Designing a minibinder for bacterial elongation factor Ts

Target, elongation factor Ts: MAIDQEKIKTLREMTSAGILDCKKILEETNGDLEKAASLLRERGIVKAVKKMDREASEGAIVSYVHHNGKIGVLVQLNCETDFVARNEKFLELGRSIAMHIAATNPQFVKAEDVDPTVVEKEKEVQRAALIEEGKPADKVDKILEGKIKKFVSDICLLDQPFVKEPEKTVGDIIKASIATLGENIAVGRFVRYALK

Starting binder: GDFDFDIDEYDEEDLEDLIDEVAKAIKESDDEEIRRRLIRLLIRIFRPYPNRESFNLLLDAFIDHQIPYRLFREVNDELWDILEEAQFRRRQ

The predicted pose of the binder on its target:
């Protein structure tokens, strides 16, 4: 009576979670749909993070060619099993990531991939600019730290705001998919071609 | 130039073409002051039509013209805020 079937159906549509999980969380939140959905997402993300170190040797190559014919992308999206590799949600994730790469032209998948010499060169450029601006020497290192963090996030796919939903990063979209599909999912590599 | 015309006199049917022209001008400009004015114009063009279709038209135009990511990110974030605000009002 307190938790009716209509609320369970609504929460399932909102979250794609199983019936039992939806019923349990609605009981924990006294029928509060928004609180229940938020808690389900939080618990799903925690479980997804634990899966991120699993080997992902299956997957698909997914493409995006922009309708003007001038930009094309191939992305390797890895997962654990061929069942997920054939899943439409997995393939749609790949298409979304490929379109995002077409728009934003990232240079690396993740921050750990960035060549340290690229970072050091950017530090030298930014430090020189701060000194020319007249910034106090005792403030330069702190300001530089922030500028370098932003630089890295701008060139790394997983740290970029997703163009269709910029409040989430591409990494966040992948974590949500891991939570939904129950397997590790990772971008292996990508290539982008653009006509000048 | 193109930012001399009165944007209040365009209609929704002209939206795609107008967005495309302004995005092209942003790409072609090498003057930061002109570029900032064009970005402000683009936001003004979007504001009367704060919906997914218009947001997607802007995304498509920026891909078409290969707008540098630094500029794309700034515009995309502001357009998203406008879209989110409009969707929130509809729920009230």
């Amino acid at each position: 009576m307190a938790i009716d079937q209509e609320k369970i159906k609504t929460l399932r549509e909102m979250t794609s979670a199983g019936i039992l999980d939806c019923k349990k969380i609605l009981e924990e939140t006294n029928g509060d749909l928004e609180k229940a959905a938020s808690l389900l997402r939080e618990r799903g993300i925690v479980k997804a993070v634990k899966k991120m170190d699993r080997e992902a040797s299956e997957g698909a190559i997914v493409s995006y060619v922009h309708h003007n014919g001038k930009i094309g992308v191939l992305v390797q999206l890895n997962c654990e099993t061929d069942f997920v590799a054939r899943n439409e949600k997995f393939l749609e994730l790949g298409r979304s990531i490929a379109m995002h790469i077409a728009a934003t032209n990232p240079q690396f998948v993740k921050a750990e991939d960035v060549d340290p010499t690229v970072v050091e060169k950017e530090k030298e450029v930014q430090r020189a600019a701060l000194i020319e601006e007249g910034k106090p020497a005792d403030k330069v290192d702190k300001i530089l730290e922030g500028k370098i963090k932003k630089f890295v996030s701008d060139i790394c796919l997983l740290d970029q705001p997703f163009v269709k939903e910029p409040e989430k990063t591409v990494g966040d979209i992948i974590k949500a998919s891991i939570a939904t599909l129950g397997e590790n999912i990772a971008v292996g590599r990508f290539v982008r071609y653009a006509l000048k | 130039g193109d930012f001399d015309f009165d944007i209040d006199e365009y209609d929704e049917e002209d939206l795609e073409d107008l967005i495309d022209e302004v995005a092209k001008a942003i790409k072609e400009s090498d003057d930061e002051e002109i570029r900032r004015r064009l970005i402000r114009l683009l936001i003004r063009i979007f504001r009367p039509y704060p919906n997914r279709e218009s947001f997607n038209l802007l995304l498509d135009a920026f891909i078409d013209h290969q707008i540098p990511y630094r500029l794309f990110r700034e515009v995309n974030d502001e357009l998203w805020d406008i879209l989110e605000e409009a969707q929130f009002r509809r729920r009230q």

All structures and binding changes described here are computed predictions, and none has been confirmed by measurement.

1. Problem: Binder Phe55 rests on target Pro166, and binder Glu84 lies near the like-charged target Glu167. Would the F55L, E84H mutant be preferred over the baseline, the best design so far? Solution: No, the baseline is predicted to bind better. Leu55 has no lasting contact, and His84 only grazes Glu167. The binder gains contacts with target His66 and Thr104 but loses those with Lys164 and Glu165. Losing the aromatic ring against proline may outweigh any relief of repulsion.

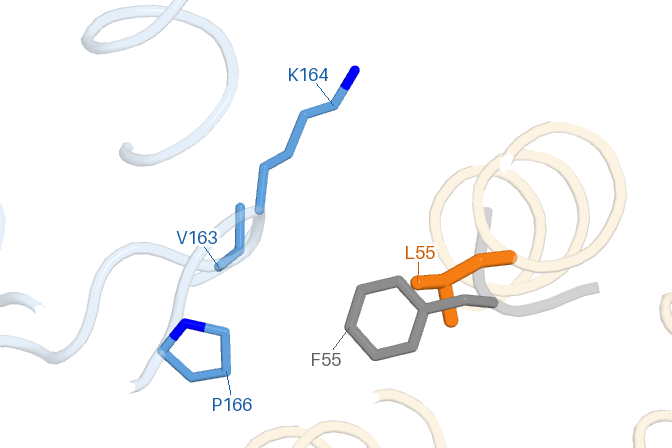
F55L, with the old side chain in gray, the new one in orange and target Val163, Lys164 and Pro166 in blue. The close-ups each come from a single predicted structure, whose polar contacts are dashed; only those that persist from model to model count as bonds in the text.

2. Problem: Binder Phe72 lies against target Ala103 and Val163, while binder Asn76 brushes target Phe162, Val163 and Pro166. Is F72A with N76S harmful or helpful? Solution: Very harmful, by prediction. No reliable binding arrangement emerges. Both side chains shrink, plausibly leaving a gap over this hydrophobic patch.

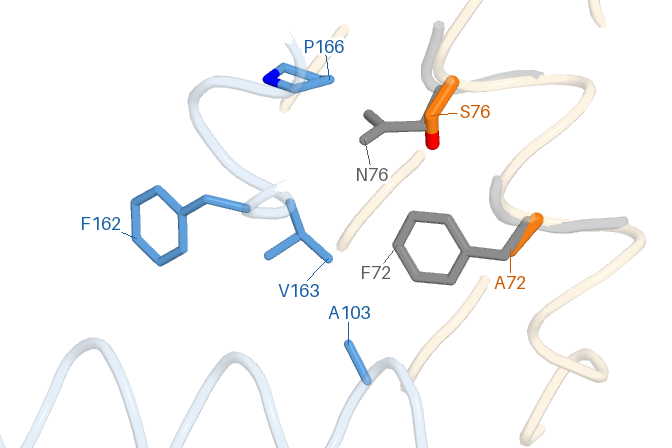
F72A and N76S with target Ala103, Phe162, Val163 and Pro166.

3. Problem: Consider R52K with I63Q. Binder Arg52 hydrogen-bonds to the backbone of target Lys164, and binder Ile63 nestles against target His66, Met99 and Ala103. Does the pair raise, lower or preserve binding? Solution: It sharply lowers predicted binding, leaving the binder's placement uncertain. A polar amide may suit the largely nonpolar site poorly, though the shorter reach of lysine could also matter.

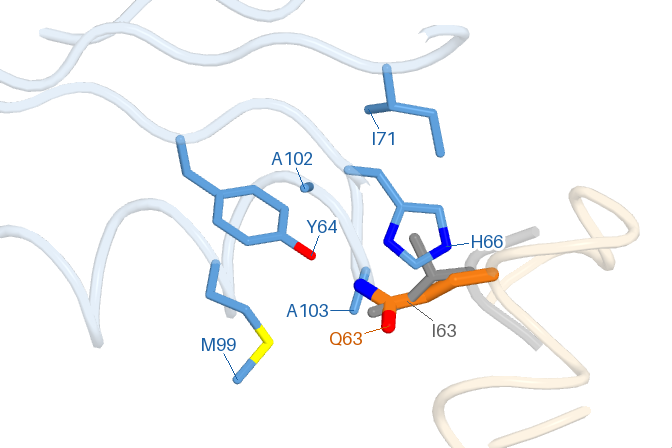
I63Q among target His66, Met99, Ala102 and Ala103.

4. Problem: Binder Glu33 has no persistent target contact, whereas binder Asp60 touches and hydrogen-bonds to target His67. How does the E33D, D60P mutant stack up against the baseline? Solution: Far behind it in the prediction, with no dependable model of the complex. Proline is the likelier cause, since it removes the carboxylate and tends to distort a helix, here helix 3.

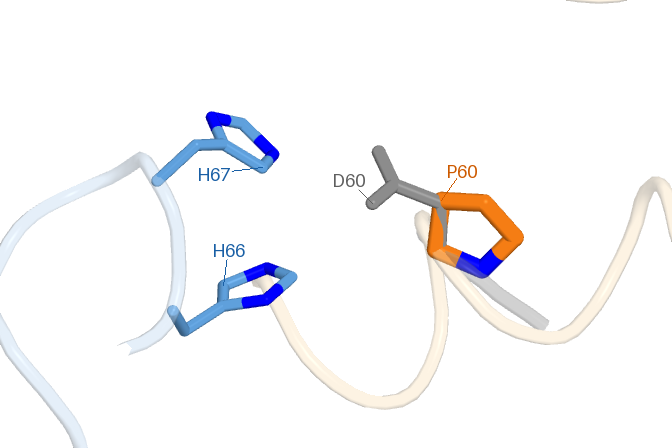
D60P beside target His66 and His67.

5. Problem: Binder Asp64 hydrogen-bonds to target His66, and binder Phe72 covers target Ala103 and Val163. Would the D64W, F72M mutant be preferred over the baseline? Solution: No, the baseline is expected to bind much better, and the mutant cannot be placed with confidence. Tryptophan may crowd the target's histidine loop, and flexible methionine may be a poor stand-in for a flat ring.

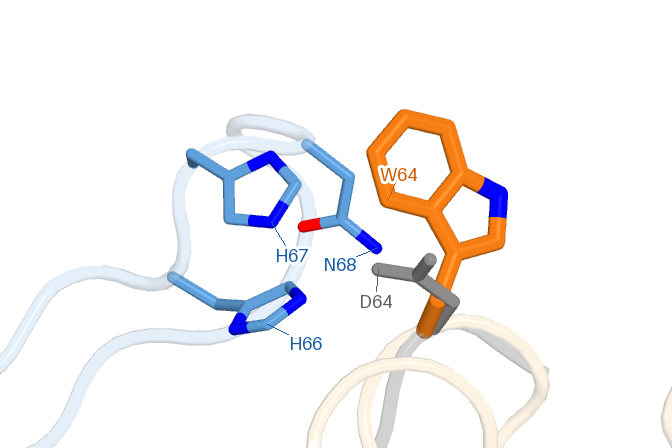
D64W near target His66, His67 and Asn68.

6. Problem: Binder Ile63 contacts target His66, Met99 and Ala103, and binder Asp64 also engages that histidine. Is I63S with D64L harmful or helpful? Solution: It is predicted to be severely harmful, and no convincing complex forms. Serine gives up nonpolar bulk while leucine gives up a hydrogen-bonding group, so either or both could be responsible.

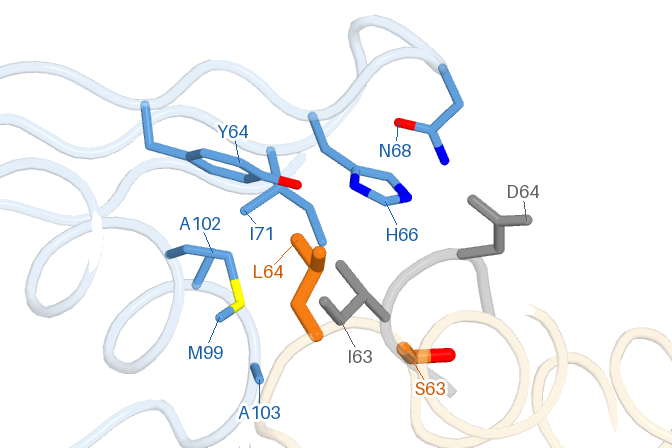
I63S and D64L laid onto the baseline's pose, with target His66, Asn68, Met99 and Ala103.

7. Problem: Consider L59E with W80V. Binder Leu59 sits against target Met99 and Val163, and binder Trp80 spans target Glu165, Pro166 and Glu167. Does the pair raise, lower or preserve binding? Solution: It lowers modelled binding greatly, and the docking becomes unreliable. A charge among hydrophobic residues is probably costly, and valine offers far less surface than tryptophan.

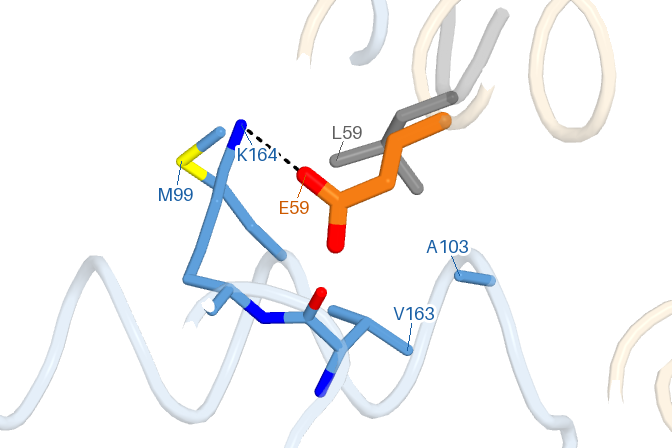
L59E with target Met99, Ala103, Val163 and Lys164.

8. Problem: Binder Gln66, in a loop, leans on target Ile71 and hydrogen-bonds to the backbone of target Leu195. How does the Q66I mutant stack up against the baseline? Solution: It is predicted to fall far behind, with no trustworthy bound position. Isoleucine's side chain cannot make that hydrogen bond, and its branching may strain the loop.

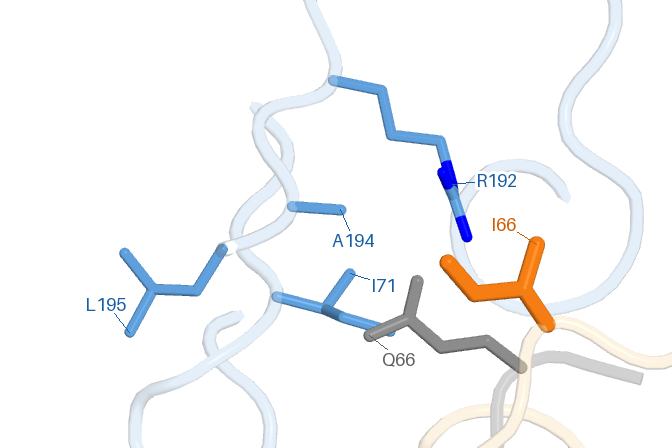
Q66I near target Ile71, Ala194 and Leu195.

9. Problem: Binder Gln66 engages target Ile71 and Leu195, and binder Trp80 lies across target Glu165 to Glu167. Would the Q66V, W80H mutant be preferred over the baseline? Solution: No, computed binding strongly favors the baseline, and the mutant's orientation is unresolved. Valine shares the drawbacks of isoleucine at position 66 and might alone explain this, so the effect of the smaller ring at 80 is unclear.

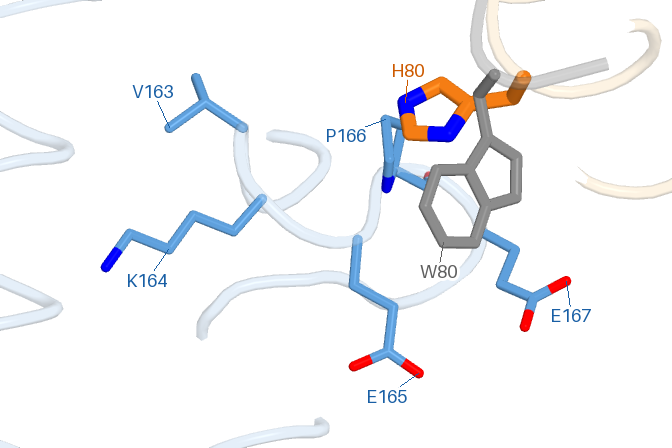
W80H laid onto the baseline's pose, beside target Glu165, Pro166 and Glu167.

10. Problem: Binder Arg73 forms a salt bridge with target Asp154, touches target Pro161 and lies near the like-charged target Lys150. Is R73K harmful or helpful? Solution: Neither; it is predicted to be roughly neutral, and the baseline stays. Lys73 keeps the salt bridge and remains near Lys150 but loses Pro161, suggesting that the charge matters more than that contact.

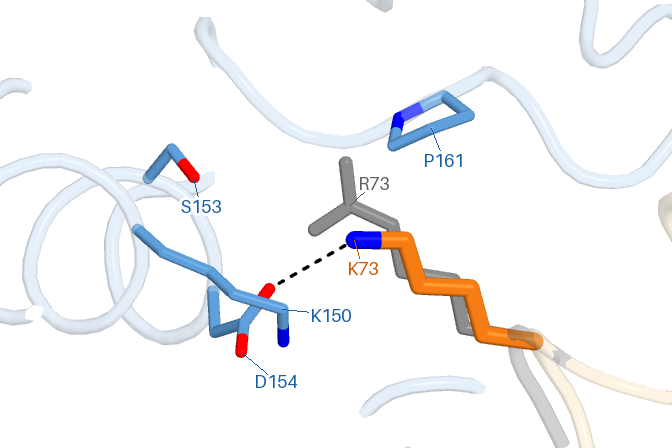
R73K with target Lys150, Asp154 and Pro161.

11. Problem: Consider L59I, where the binder's leucine meets target Met99 and Val163. Does it raise, lower or preserve binding? Solution: It raises predicted binding, and this mutant becomes the baseline. Ile59 keeps Val163 and trades Met99 for target Lys164, while binder Asn76 settles against Val163. The side chain stays hydrophobic, and its different branching may fit this target loop more snugly.

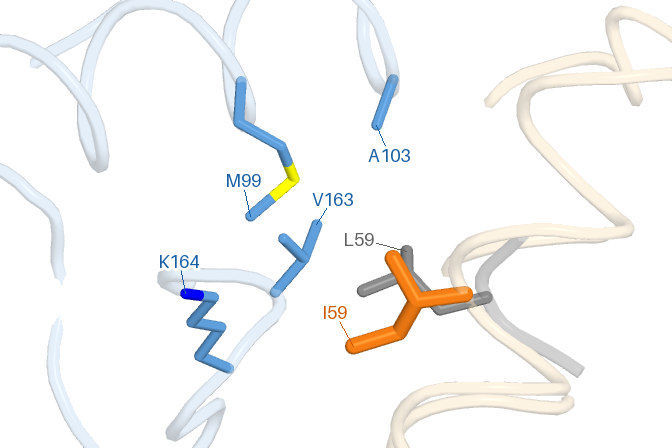
L59I among target Met99, Ala103, Val163 and Lys164.

12. Problem: Binder Ile59 now rests against target Val163 and Lys164. How does the I59Q mutant stack up against the baseline? Solution: Behind it in predicted binding. Gln59 hydrogen-bonds to Lys164 and to the Val163 backbone, and binder Asn56 also bonds to Lys164. However, neither position 59 nor binder Asn76 packs against Val163 any longer. The added polar bonds apparently do not repay the lost packing.

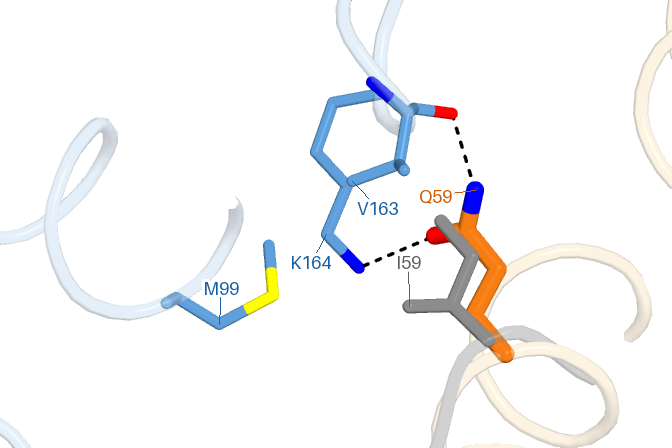
I59Q with target Met99, Val163 and Lys164.

13. Problem: Binder Asp11, in a loop, makes no regular target contact, and binder Asp77 only skims target Pro166. Would the D11Q, D77I mutant be preferred over the baseline? Solution: Yes, it is predicted to bind better and becomes the baseline, retaining L59I. Gln11 still has no partner, Ile77 lightly touches target Pro161 and Pro166, and binder Ile59 loses its contact with target Lys164. These contacts do little to explain the gain. Removing negative charge near an acidic target loop may help, but neither substitution is tested alone.

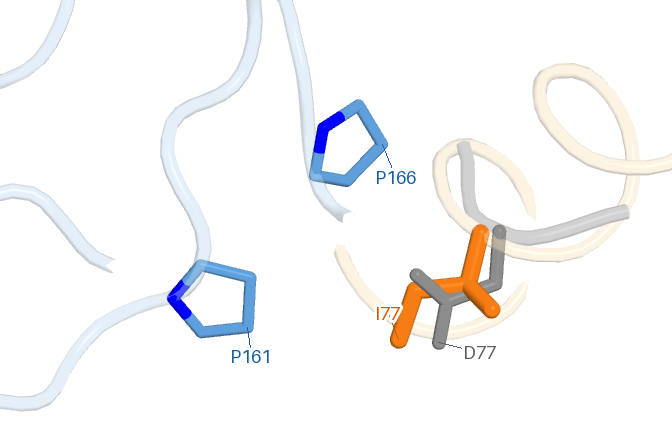
D77I beside target Pro161 and Pro166.

14. Problem: Binder Val75, in helix 4, has no sustained contact with the target. Is V75A harmful or helpful? Solution: Neither; modelled binding is about the same, so the baseline is kept. Ala75 also stays clear of the target, which probably explains the tolerance. Binder Arg73 loses its contact with target Pro161 at no evident cost.

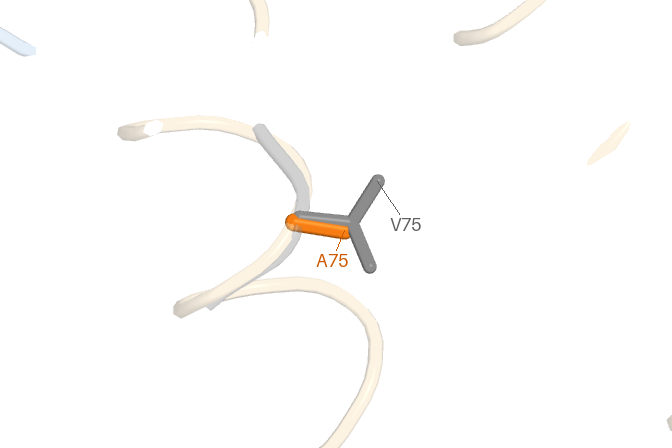
V75A, with no target residue close enough to be drawn.

15. Problem: Consider Y69R, where the binder's tyrosine lies against target Thr104, Asp154 and Gln160. Does it raise, lower or preserve binding? Solution: It roughly preserves predicted binding and is not carried forward. Arg69 still touches Thr104 and hydrogen-bonds to the target backbone at Thr104 and Asn105. These bonds may offset the lost ring contacts and the loss of a hydrogen bond between binder Asp64 and target His67.

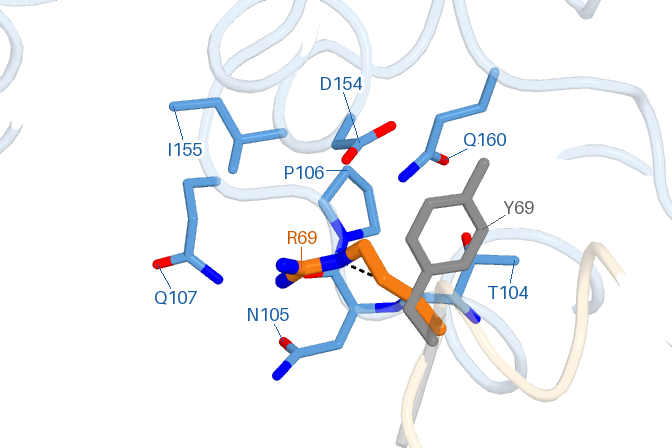
Y69R near target Thr104, Asn105, Asp154 and Gln160.

16. Problem: Binder Gln66 touches target Ile71 and bonds to the backbone of target Leu195. How does the Q66Y mutant stack up against the baseline? Solution: Behind it, according to the prediction. Tyr66 keeps both interactions and reaches target Lys196, but binder Asp60, Ile63 and Asp64 lose contacts with target His67, Met99 and Asn68, respectively. The bulky ring may nudge helix 3 out of position.

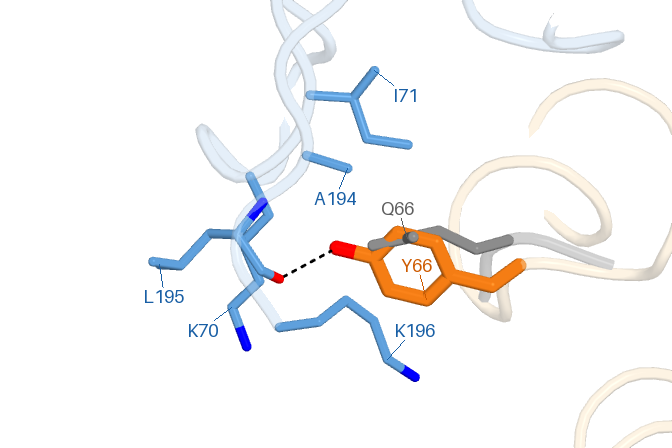
Q66Y with target Ile71, Leu195 and Lys196.

17. Problem: In the baseline, binder Asn76 hydrogen-bonds to the backbone of target Val163 and fits against Val163 and Pro166. Would the N76T mutant be preferred? Solution: No, the baseline is expected to bind better. Thr76 merely brushes Pro166, and the backbone of binder Asp64 loses its hydrogen bond to target Asn68. Threonine is probably too short to reach the backbone as the amide does.

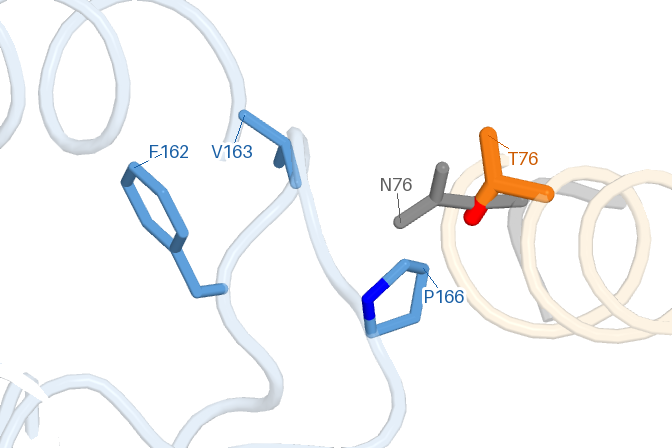
N76T near target Phe162, Val163 and Pro166.

The best design carries D11Q, L59I and D77I. It is predicted to bind far better than the starting binder, with a confidently modelled interface.

Final binder: GDFDFDIDEYQEEDLEDLIDEVAKAIKESDDEEIRRRLIRLLIRIFRPYPNRESFNLLIDAFIDHQIPYRLFREVNIELWDILEEAQFRRRQ

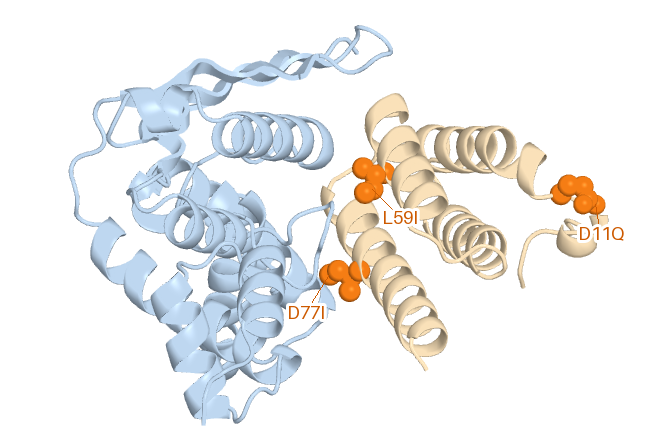
The final complex, with the target in pale blue, the binder in pale orange and side chains that differ from the start as orange spheres.

The predictions favor a binder whose helices 3 and 4 present nonpolar side chains to the target. Binder Ile63 and Phe72 together cover target Met99, Ala103 and Val163, while binder Phe55 and Trp80 lie against the loop around target Pro166. Mutants that replace these four fare worse, although each carries a second substitution. At binder position 59, isoleucine is favored over leucine and glutamine, even though it is not among the main contacts in the final model.

Around this core, the predictions favor well-placed polar groups. Binder Asp60 and Asp64 engage target His66 and His67, and binder Arg52, Gln66 and Asn76 bond to the target backbone at Lys164, Leu195 and Val163, respectively. Either arginine or lysine at binder position 73 can pair with target Asp154. Position 69 accepts tyrosine or arginine, and position 75 valine or alanine. Replacing the aspartates at 11 and 77 with glutamine and isoleucine is favored as a pair.

The predictions argue against branched or bulky replacements for binder Gln66 and a shorter side chain at 76, and, less certainly, against proline in helix 3 and smaller or polar residues in the hydrophobic core. Extra hydrogen bonds or contacts are not expected to help when they come at the expense of existing packing.